Student: The target is a YbaB/EbfC family DNA-binding protein from Nocardia camponoti, perhaps just one domain of it, and the binder is a nanobody. Here are the two sequences.
Target: MSAGEWRPDASEEARIEQVNAQMDAIRGSAFAADGSLSIETDLTGRITSLWIAEWAMDQHGPGALARLLRERHSAALRDARQTAENTFEGVRGV
Starting nanobody: QVQLVETGGGLVQAGGSLRLSCAASGNISNLFWMGWYRQAPGKQRELVAAIFRTGNTWYADSVQGRFTISRDNAKNAVYLQMNSLTPEDTAVYFCNAILKPSSGSIDNEEYWGQGTQVTVSS

A model of the two together, with the target as the first chain:
Amino acid sequence: MSAGEWRPDASEEARIEQVNAQMDAIRGSAFAADGSLSIETDLTGRITSLWIAEWAMDQHGPGALARLLRERHSAALRDARQTAENTFEGVRGV
Amino acid sequence: QVQLVETGGGLVQAGGSLRLSCAASGNISNLFWMGWYRQAPGKQRELVAAIFRTGNTWYADSVQGRFTISRDNAKNAVYLQMNSLTPEDTAVYFCNAILKPSSGSIDNEEYWGQGTQVTVSS
């Protein structure tokens, strides 16, 4: 008998690592309605990608572009959370 | 280095359909999204459809409901199904890929195909 300490077996450790990897890989994304920018986040809201069209500043100007970016970041985060819900709904609901 | 090759353009009558294909060669593991721009004579290029690596799609208002973008990951290809075409859809269509910045850079990498002509006759 080892030192009386409980330890997860290799199968349980593999399952935990798989779920963690799945969650770490989830991304949400959004385009601005006019196609002037796109943004991607992870589940925590960290921006993992951002693209802004060269013409976006001319069309919006800096203030409106900043507001659009904030709003699209929120949309991308909502998309990431929806993707997480969809991904794990099947596991929970079975 | 990434190369994009478009195929599937041509002449079609109004109300008809075409399917464009864009095959990517090279390493696109860092892909953010791929999409289609179009440029009619004397006009600015406009983004008409895009698909994220995650599978989410975006469409310009002018093509919503008529065009469908899709991806075949095994072939590194993106398709644009264009239905209910009108003469206003006449343009050169360009495939475009936006890659995430590589380590140590803040700039996305952008790649363009050579373009394929779509002509819709009335």
Where on the target does the nanobody sit?

Tutor: Mostly on strands, around Gly28 to Phe31, Ser38 to Glu40 and Thr48 to Trp51, plus the loop from Ala32 to Gly35. Phe31 and Trp51 offer aromatic surface, serines and exposed backbone offer hydrogen bonds, and Arg27 and Glu40 carry opposite charges. Numbers simply count along each chain, not by an antibody scheme. In the starting design, the nanobody's Phe32, Trp33, Phe52 and Trp58 lay aromatic surface on this site, while Lys100 pairs with the target's Glu40. Everything we discuss, structures and outcomes alike, is computed at the modelled interface; nothing has been measured.

Student: Take the mutant with T54L in CDR2 and I98E in CDR3. What happens?

Tutor: Predicted affinity is far lower, so the starting design remains the working design. Thr54 makes only marginal contact with the target's Arg27, Ser29 and Glu40, while Ile98 lies against Trp51. With both mutations, the model finds no dependable placement. A charged Glu is probably a poor replacement for a greasy side chain against Trp51, but the pair can't be separated here.

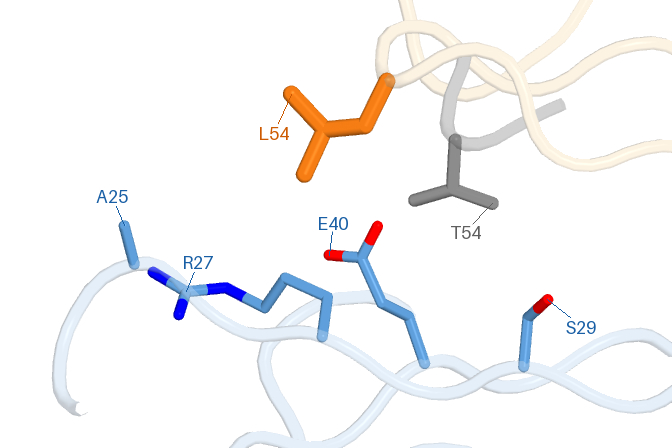
Close-up of T54L with the target's Ala25, Arg27, Ser29 and Glu40; the old side chain is gray, the new one orange and the target's residues blue. In every panel, a dashed line is a polar contact in that particular model; the text counts only contacts that most of the models share.

Student: Next is F32V, in CDR1.

Tutor: This mutant comes out far behind in the prediction, and the working design stays. Phe32 spreads over the target's Ser38, Ile39, Glu40, Ser49, Leu50 and Trp51. Val offers much less surface, which may contribute, but without a trustworthy pose the cause stays open.

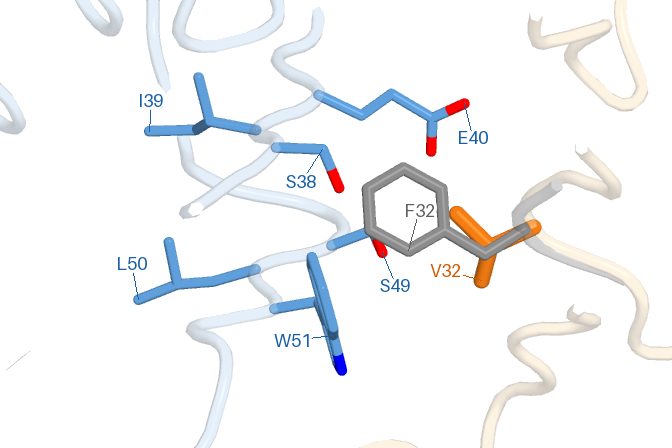
Close-up of F32V with the target's Ser38, Ile39, Glu40, Ser49, Leu50 and Trp51.

Student: And F52Y in CDR2, which only adds a hydroxyl?

Tutor: There is a large predicted loss, and the mutant is set aside. Phe52 rests on the target's Ser29, Ala30, Phe31 and Ser38. Tyr keeps the ring, yet the complex no longer settles into a reliable pose. Perhaps the added polar group is hard to accommodate there; that is an inference, not something the contacts show.

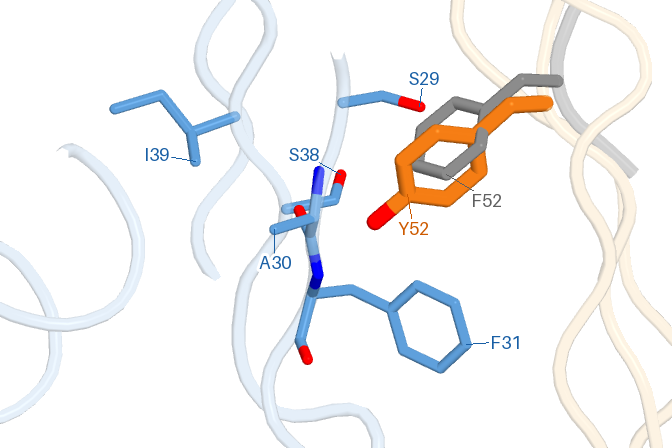
Close-up of F52Y with the target's Ser29, Ala30, Phe31, Ser38 and Ile39.

Student: What does W33H do in CDR1?

Tutor: Predicted affinity is higher, and this mutant becomes the working design. Trp33 packs on the target's Phe31 and Trp51 and hydrogen-bonds to Ser38. His33 keeps all of that and adds packing on Ser38. Nearby, Tyr37 gains a hydrogen bond to the backbone of Gly35, while Trp58 gives up one to the backbone of Ala32. A likely reason is that His is smaller than Trp but still aromatic and polar.

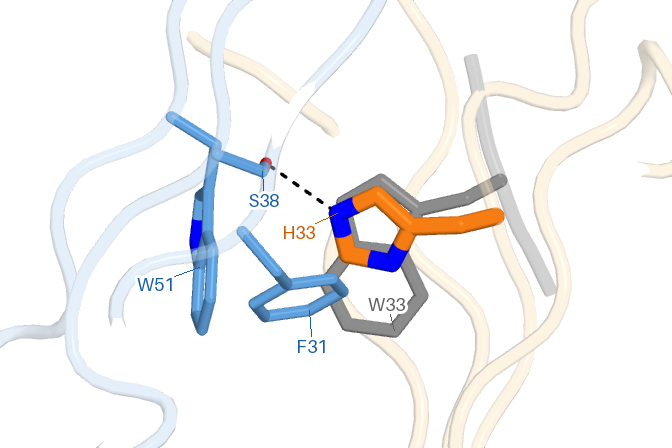
Close-up of W33H with the target's Phe31, Ser38 and Trp51.

Student: Now two mutations on that design: A50F in CDR2 and I98W in CDR3.

Tutor: The pair comes out far behind in the prediction, so His33 is kept without them. Ala50 sits against the target's Phe31, and Ile98 against Trp51. Both replacements are bulky aromatics, and the model loses any confident arrangement. Crowding is a reasonable inference, though we can't say which mutation is responsible.

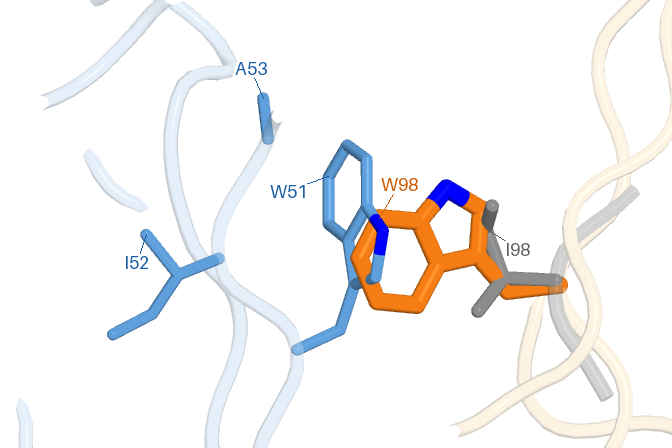
Close-up of I98W, laid onto the earlier design's pose, with the target's Trp51, Ile52 and Ala53.

Student: F32I in CDR1 together with F52A in CDR2?

Tutor: A predicted gain, and both mutations are carried forward. Curiously, direct contact shrinks: Ile32 touches only the target's Ser49, and Ala52 only Phe31. Elsewhere, the nanobody's Arg53 now forms a salt bridge with Glu40, though it also sits near the like-charged Arg27, and Thr54 packs on Arg27. Leu47 loses Phe31, and His33 loses its packing on Ser38. Smaller side chains may let the neighbors settle differently, but the contacts don't fully explain the gain, and neither mutation can claim it alone.

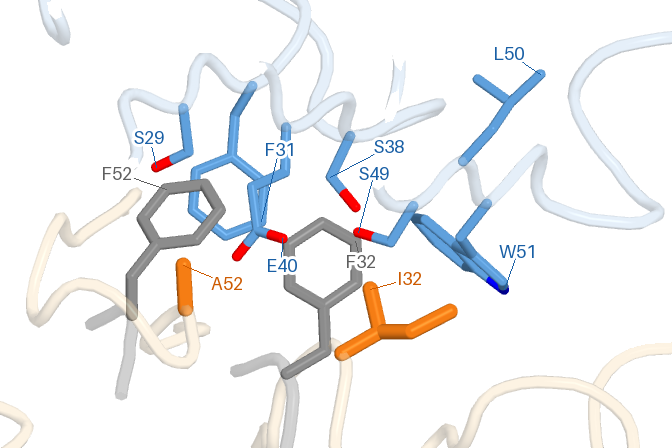
Close-up of F32I and F52A with the target's Ser29, Phe31, Ser38, Glu40, Ser49, Leu50 and Trp51.

Student: So the working design now has Ile32, His33 and Ala52. What about adding S105P and N108T, both in CDR3?

Tutor: Predicted affinity decreases, and the working design is unchanged. Position 105 has no lasting contact with the target either before or after. Asn108 hydrogen-bonds to the backbone of the target's Leu50; Thr108 packs on Trp51 instead. Losing that hydrogen bond may matter, but Pro could also affect the loop's shape.

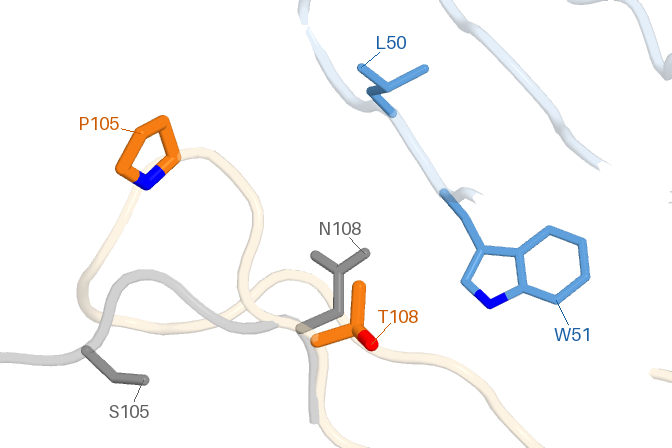
Close-up of N108T and S105P with the target's Leu50 and Trp51.

Student: Then let's look at N108T by itself.

Tutor: It, too, is behind in the prediction, and it isn't kept. Thr108 makes only slight contact with the target's Leu50 and Trp51, and the hydrogen bond to Leu50's backbone is gone again. So N108T is enough to lower predicted affinity without Pro105. The likely reason is that Thr, shorter than Asn and without its amide, doesn't replace that bond.

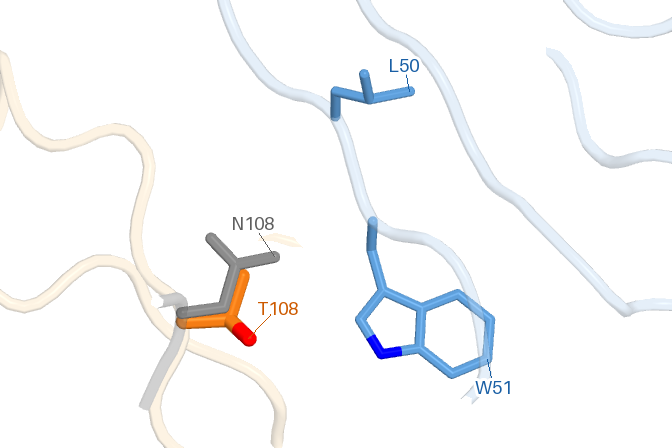
Close-up of N108T with the target's Leu50 and Trp51.

Student: What if H33W, which restores the original Trp, is paired with N108S?

Tutor: The predicted loss is large, and the working design holds. Trp33 packs on the target's Phe31 and Trp51, just as His33 does, so the contacts at 33 don't explain the drop. Ser108 only grazes Leu50, without Asn108's hydrogen bond. That loss probably contributes, but the share due to each mutation is unknown.

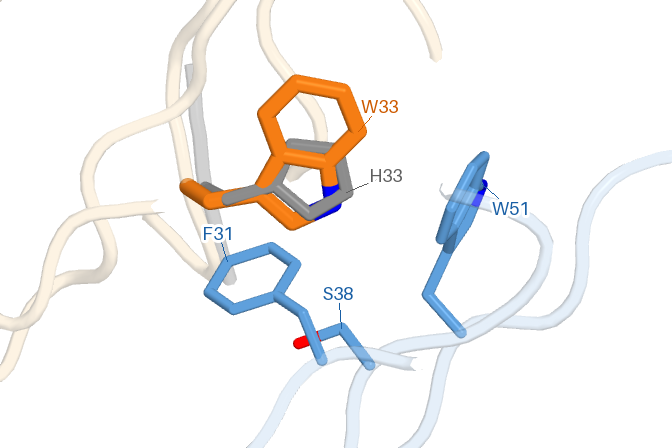
Close-up of H33W with the target's Phe31, Ser38 and Trp51.

Student: A50S and T57M, both in CDR2?

Tutor: Predicted affinity falls sharply, so neither is adopted. Ala50 packs on the target's Phe31, and Thr57 only skims the same residue. With the pair in place, no pose can be trusted. Ser is more polar than Ala beside an aromatic ring, and Met is bulkier than Thr; either could plausibly disturb the fit.

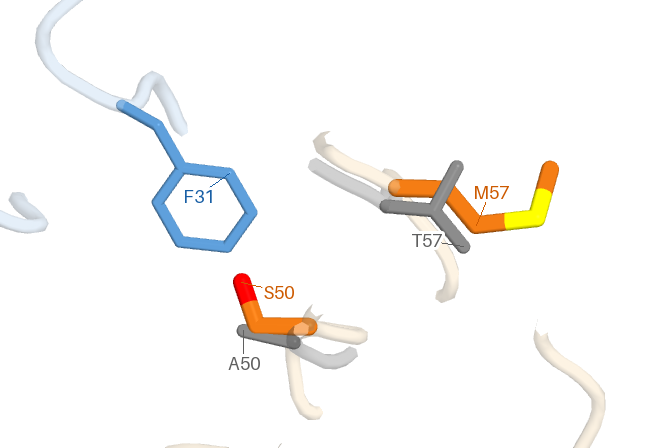
Close-up of A50S and T57M with the target's Phe31.

Student: How about H33Y in CDR1 with R53V in CDR2?

Tutor: Far behind in the prediction, and the working design stands. His33 packs on the target's Phe31 and Trp51, while Arg53 pairs with Glu40 despite being close to Arg27. The mutant has no convincing pose to compare. Tyr is bulkier than His, which may make it harder to fit, but R53V changes at the same time, so the cause is unresolved.

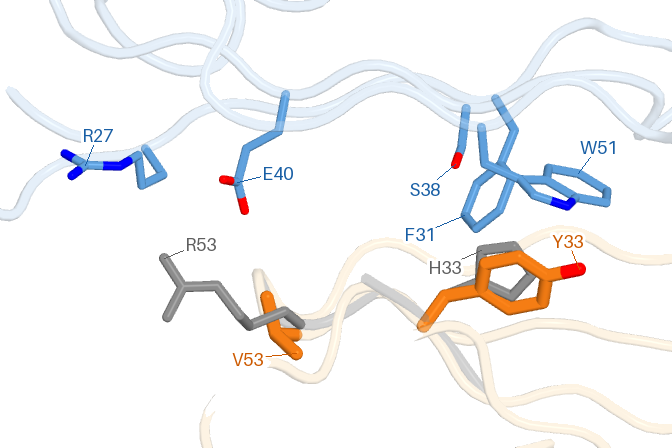
Close-up of H33Y and R53V, laid onto the earlier design's pose, with the target's Arg27, Phe31, Ser38, Glu40 and Trp51.

Student: R53S in CDR2 with I98L in CDR3?

Tutor: Predicted affinity is about level, so the working design is retained. Ser53 has only a faint contact with the target's Glu40, and the Arg53 salt bridge is lost. Leu98 still packs on Trp51, as Ile98 does. Meanwhile the nanobody's Lys100 gives up its hydrogen bond to the backbone of Thr48 and pairs with Glu40. One positive charge may be standing in for another, which would fit the even result.

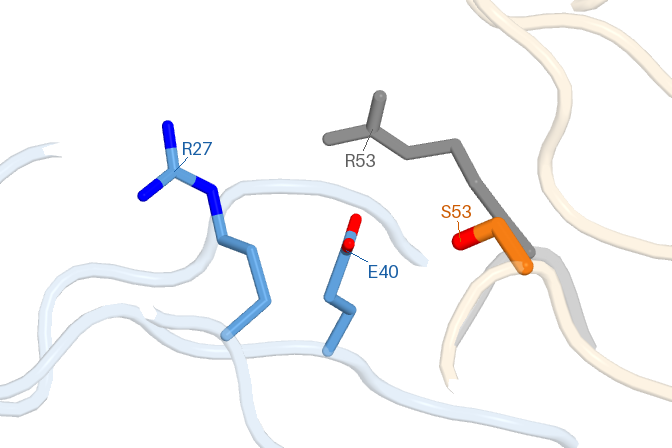
Close-up of R53S with the target's Arg27 and Glu40.

Student: Next, W58R in CDR2 and K100Y in CDR3.

Tutor: This mutant is well behind in the prediction and is dropped. Trp58 packs on the target's Phe31, Asp34 and Gly35 and hydrogen-bonds to the backbone of Ala32 and Ala33. Arg58 keeps Phe31 but comes near the target's Arg72, a like charge. Tyr100 stays on Ser49 and hydrogen-bonds to Glu40, but loses the Thr48 backbone. Repulsion at Arg72 and the lost Trp surface are plausible causes, though K100Y may contribute.

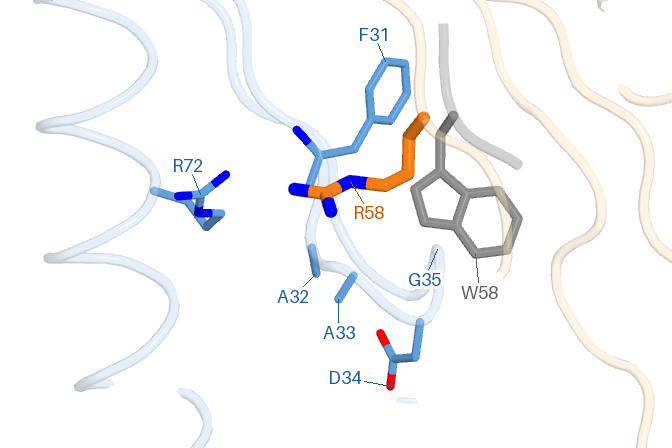
Close-up of W58R with the target's Phe31, Ala32, Ala33, Asp34, Gly35 and Arg72.

Student: T57S with W58I, both in CDR2?

Tutor: A predicted loss, plain but not as severe, and the working design remains. Ser57 brushes the target's Phe31 much as Thr57 does. Ile58 still packs on Phe31, but misses Asp34 and Gly35 and both backbone hydrogen bonds. Ile's side chain is smaller than Trp's and can't hydrogen-bond, which probably matters.

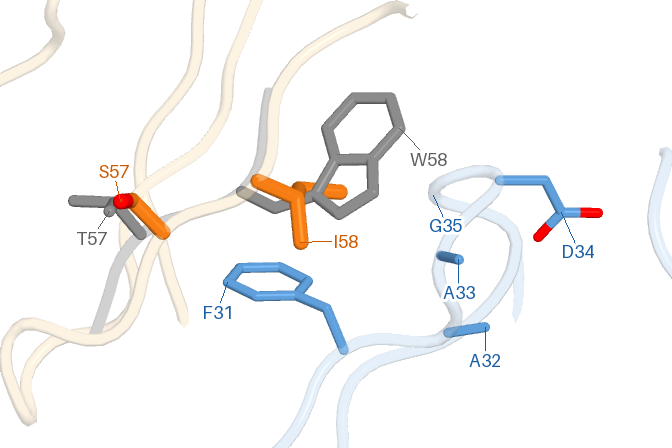
Close-up of W58I and T57S with the target's Phe31, Ala32, Ala33, Asp34 and Gly35.

Student: And I98V alone, in CDR3?

Tutor: No real change in predicted affinity, so it isn't carried forward. Val98 packs on the target's Trp51 just as Ile98 does. Lys100 gains a salt bridge with Glu40, and Glu110 a hydrogen bond to Trp51, without a visible benefit. A slightly smaller greasy side chain seems to serve equally well.

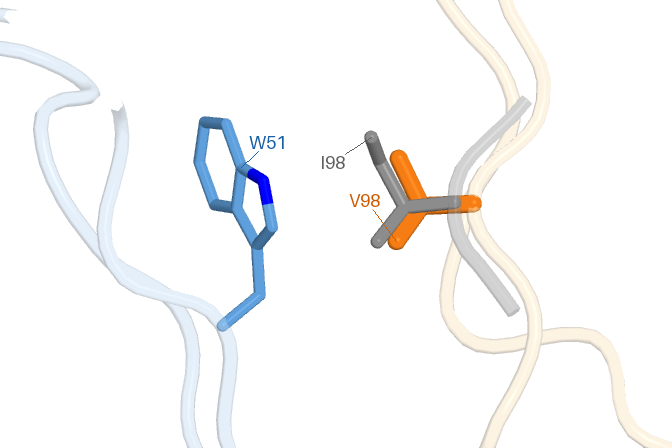
Close-up of I98V with the target's Trp51.

Student: Combine I98V with I32L in CDR1, then.

Tutor: Predicted affinity is much lower, and Ile32 stays. Leu32 actually touches more of the target, packing on Trp51 as well as Ser49. But Lys100 and Asn108 lose their hydrogen bonds to the backbones of Thr48 and Leu50, which may be part of the cost. Since I98V alone is about neutral, suspicion falls on I32L, by itself or in combination.

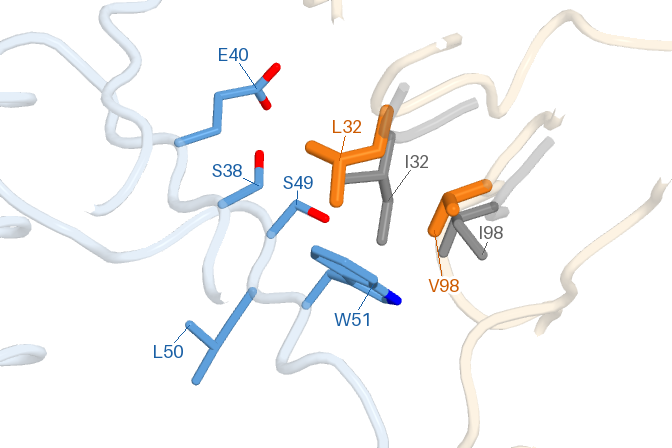
Close-up of I32L and I98V with the target's Ser38, Glu40, Ser49, Leu50 and Trp51.

Student: K100Q in CDR3 removes a positive charge. What follows?

Tutor: The mutant runs about even in the prediction, and the working design keeps Lys100. Gln100 preserves both contacts: the hydrogen bond to the backbone of the target's Thr48 and the packing on Ser49. That suggests a long polar side chain is enough here, charged or not.

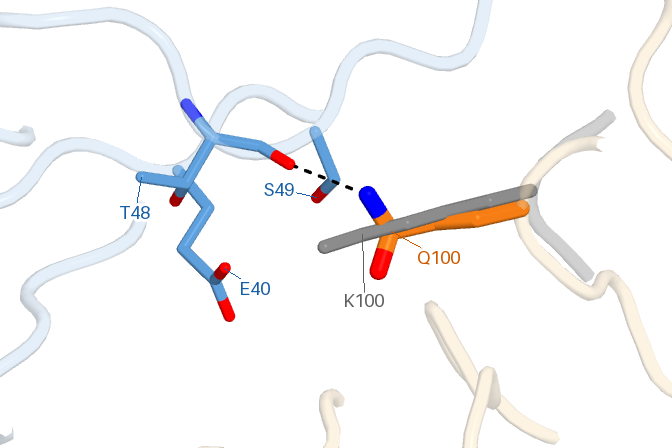
Close-up of K100Q with the target's Glu40, Thr48 and Ser49.

Student: Finally, T57S alone, in CDR2?

Tutor: Predicted affinity is essentially unchanged, so Thr57 stays. Ser57 has the same slight contact with the target's Phe31, and Lys100 gains a salt bridge with Glu40 to no clear advantage. This also suggests that W58I accounts for most of the loss when the two are combined.

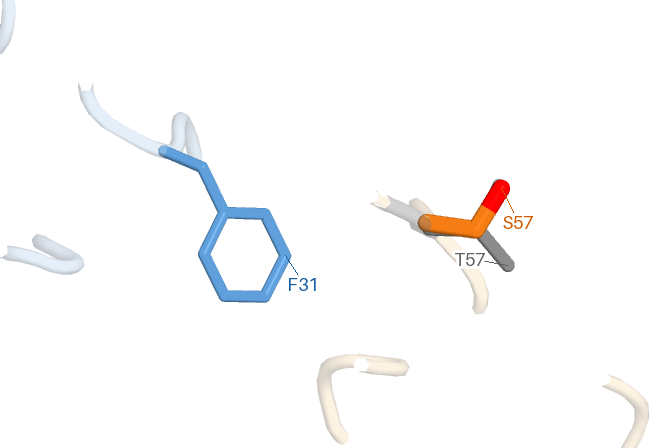
Close-up of T57S with the target's Phe31.

Student: Which design is best overall?

Tutor: The one carrying F32I, W33H and F52A. It comes out far ahead of the starting design in the prediction, with a confident modelled interface, though whether it really binds is unknown.
Final nanobody: QVQLVETGGGLVQAGGSLRLSCAASGNISNLIHMGWYRQAPGKQRELVAAIARTGNTWYADSVQGRFTISRDNAKNAVYLQMNSLTPEDTAVYFCNAILKPSSGSIDNEEYWGQGTQVTVSS

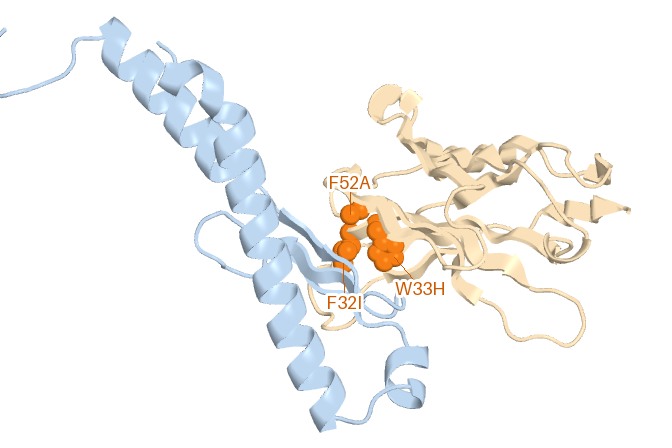
The whole final complex, with the target pale blue, the binder pale orange and the side chains that differ from the start shown as orange spheres.

Student: So what does this target want from a binder?

Tutor: The predictions favor a compact fit around the target's Phe31 and Trp51, backed by hydrogen bonds to its backbone. At 33, His does better than the original Trp; Trp and Tyr also fare badly later, but only alongside other mutations. At 32 and 52, Ile and Ala are favored as a pair. Val at 32 and Tyr at 52 each do poorly in the starting design, and Leu at 32 looks unfavorable, so small changes of shape matter there.

Position 58 favors a Trp, which covers Phe31 and reaches the backbone of Ala32 and Ala33; Ile looks too small, and Arg, tested with K100Y, does worse still. Position 108 favors Asn for its hydrogen bond to Leu50's backbone: Thr costs predicted affinity by itself, and Ser does poorly alongside H33W. At 98, a mid-sized greasy side chain suits Trp51: Val is neutral, and Leu seems so alongside R53S. Glu and Trp appear only in pairs that fail badly in the prediction, so avoid them with some caution. The same caution applies to replacing Ala50, where Phe and Ser were each tested with a partner.

Other positions are more forgiving. Lys or Gln serves at 100, and Thr or Ser at 57. A salt bridge to Glu40 is no guarantee of improvement, since several mutants gain one and merely stay level. The broader lesson is that more contact isn't automatically better: the pair at 32 and 52 touches less of the target and is still predicted to bind more strongly.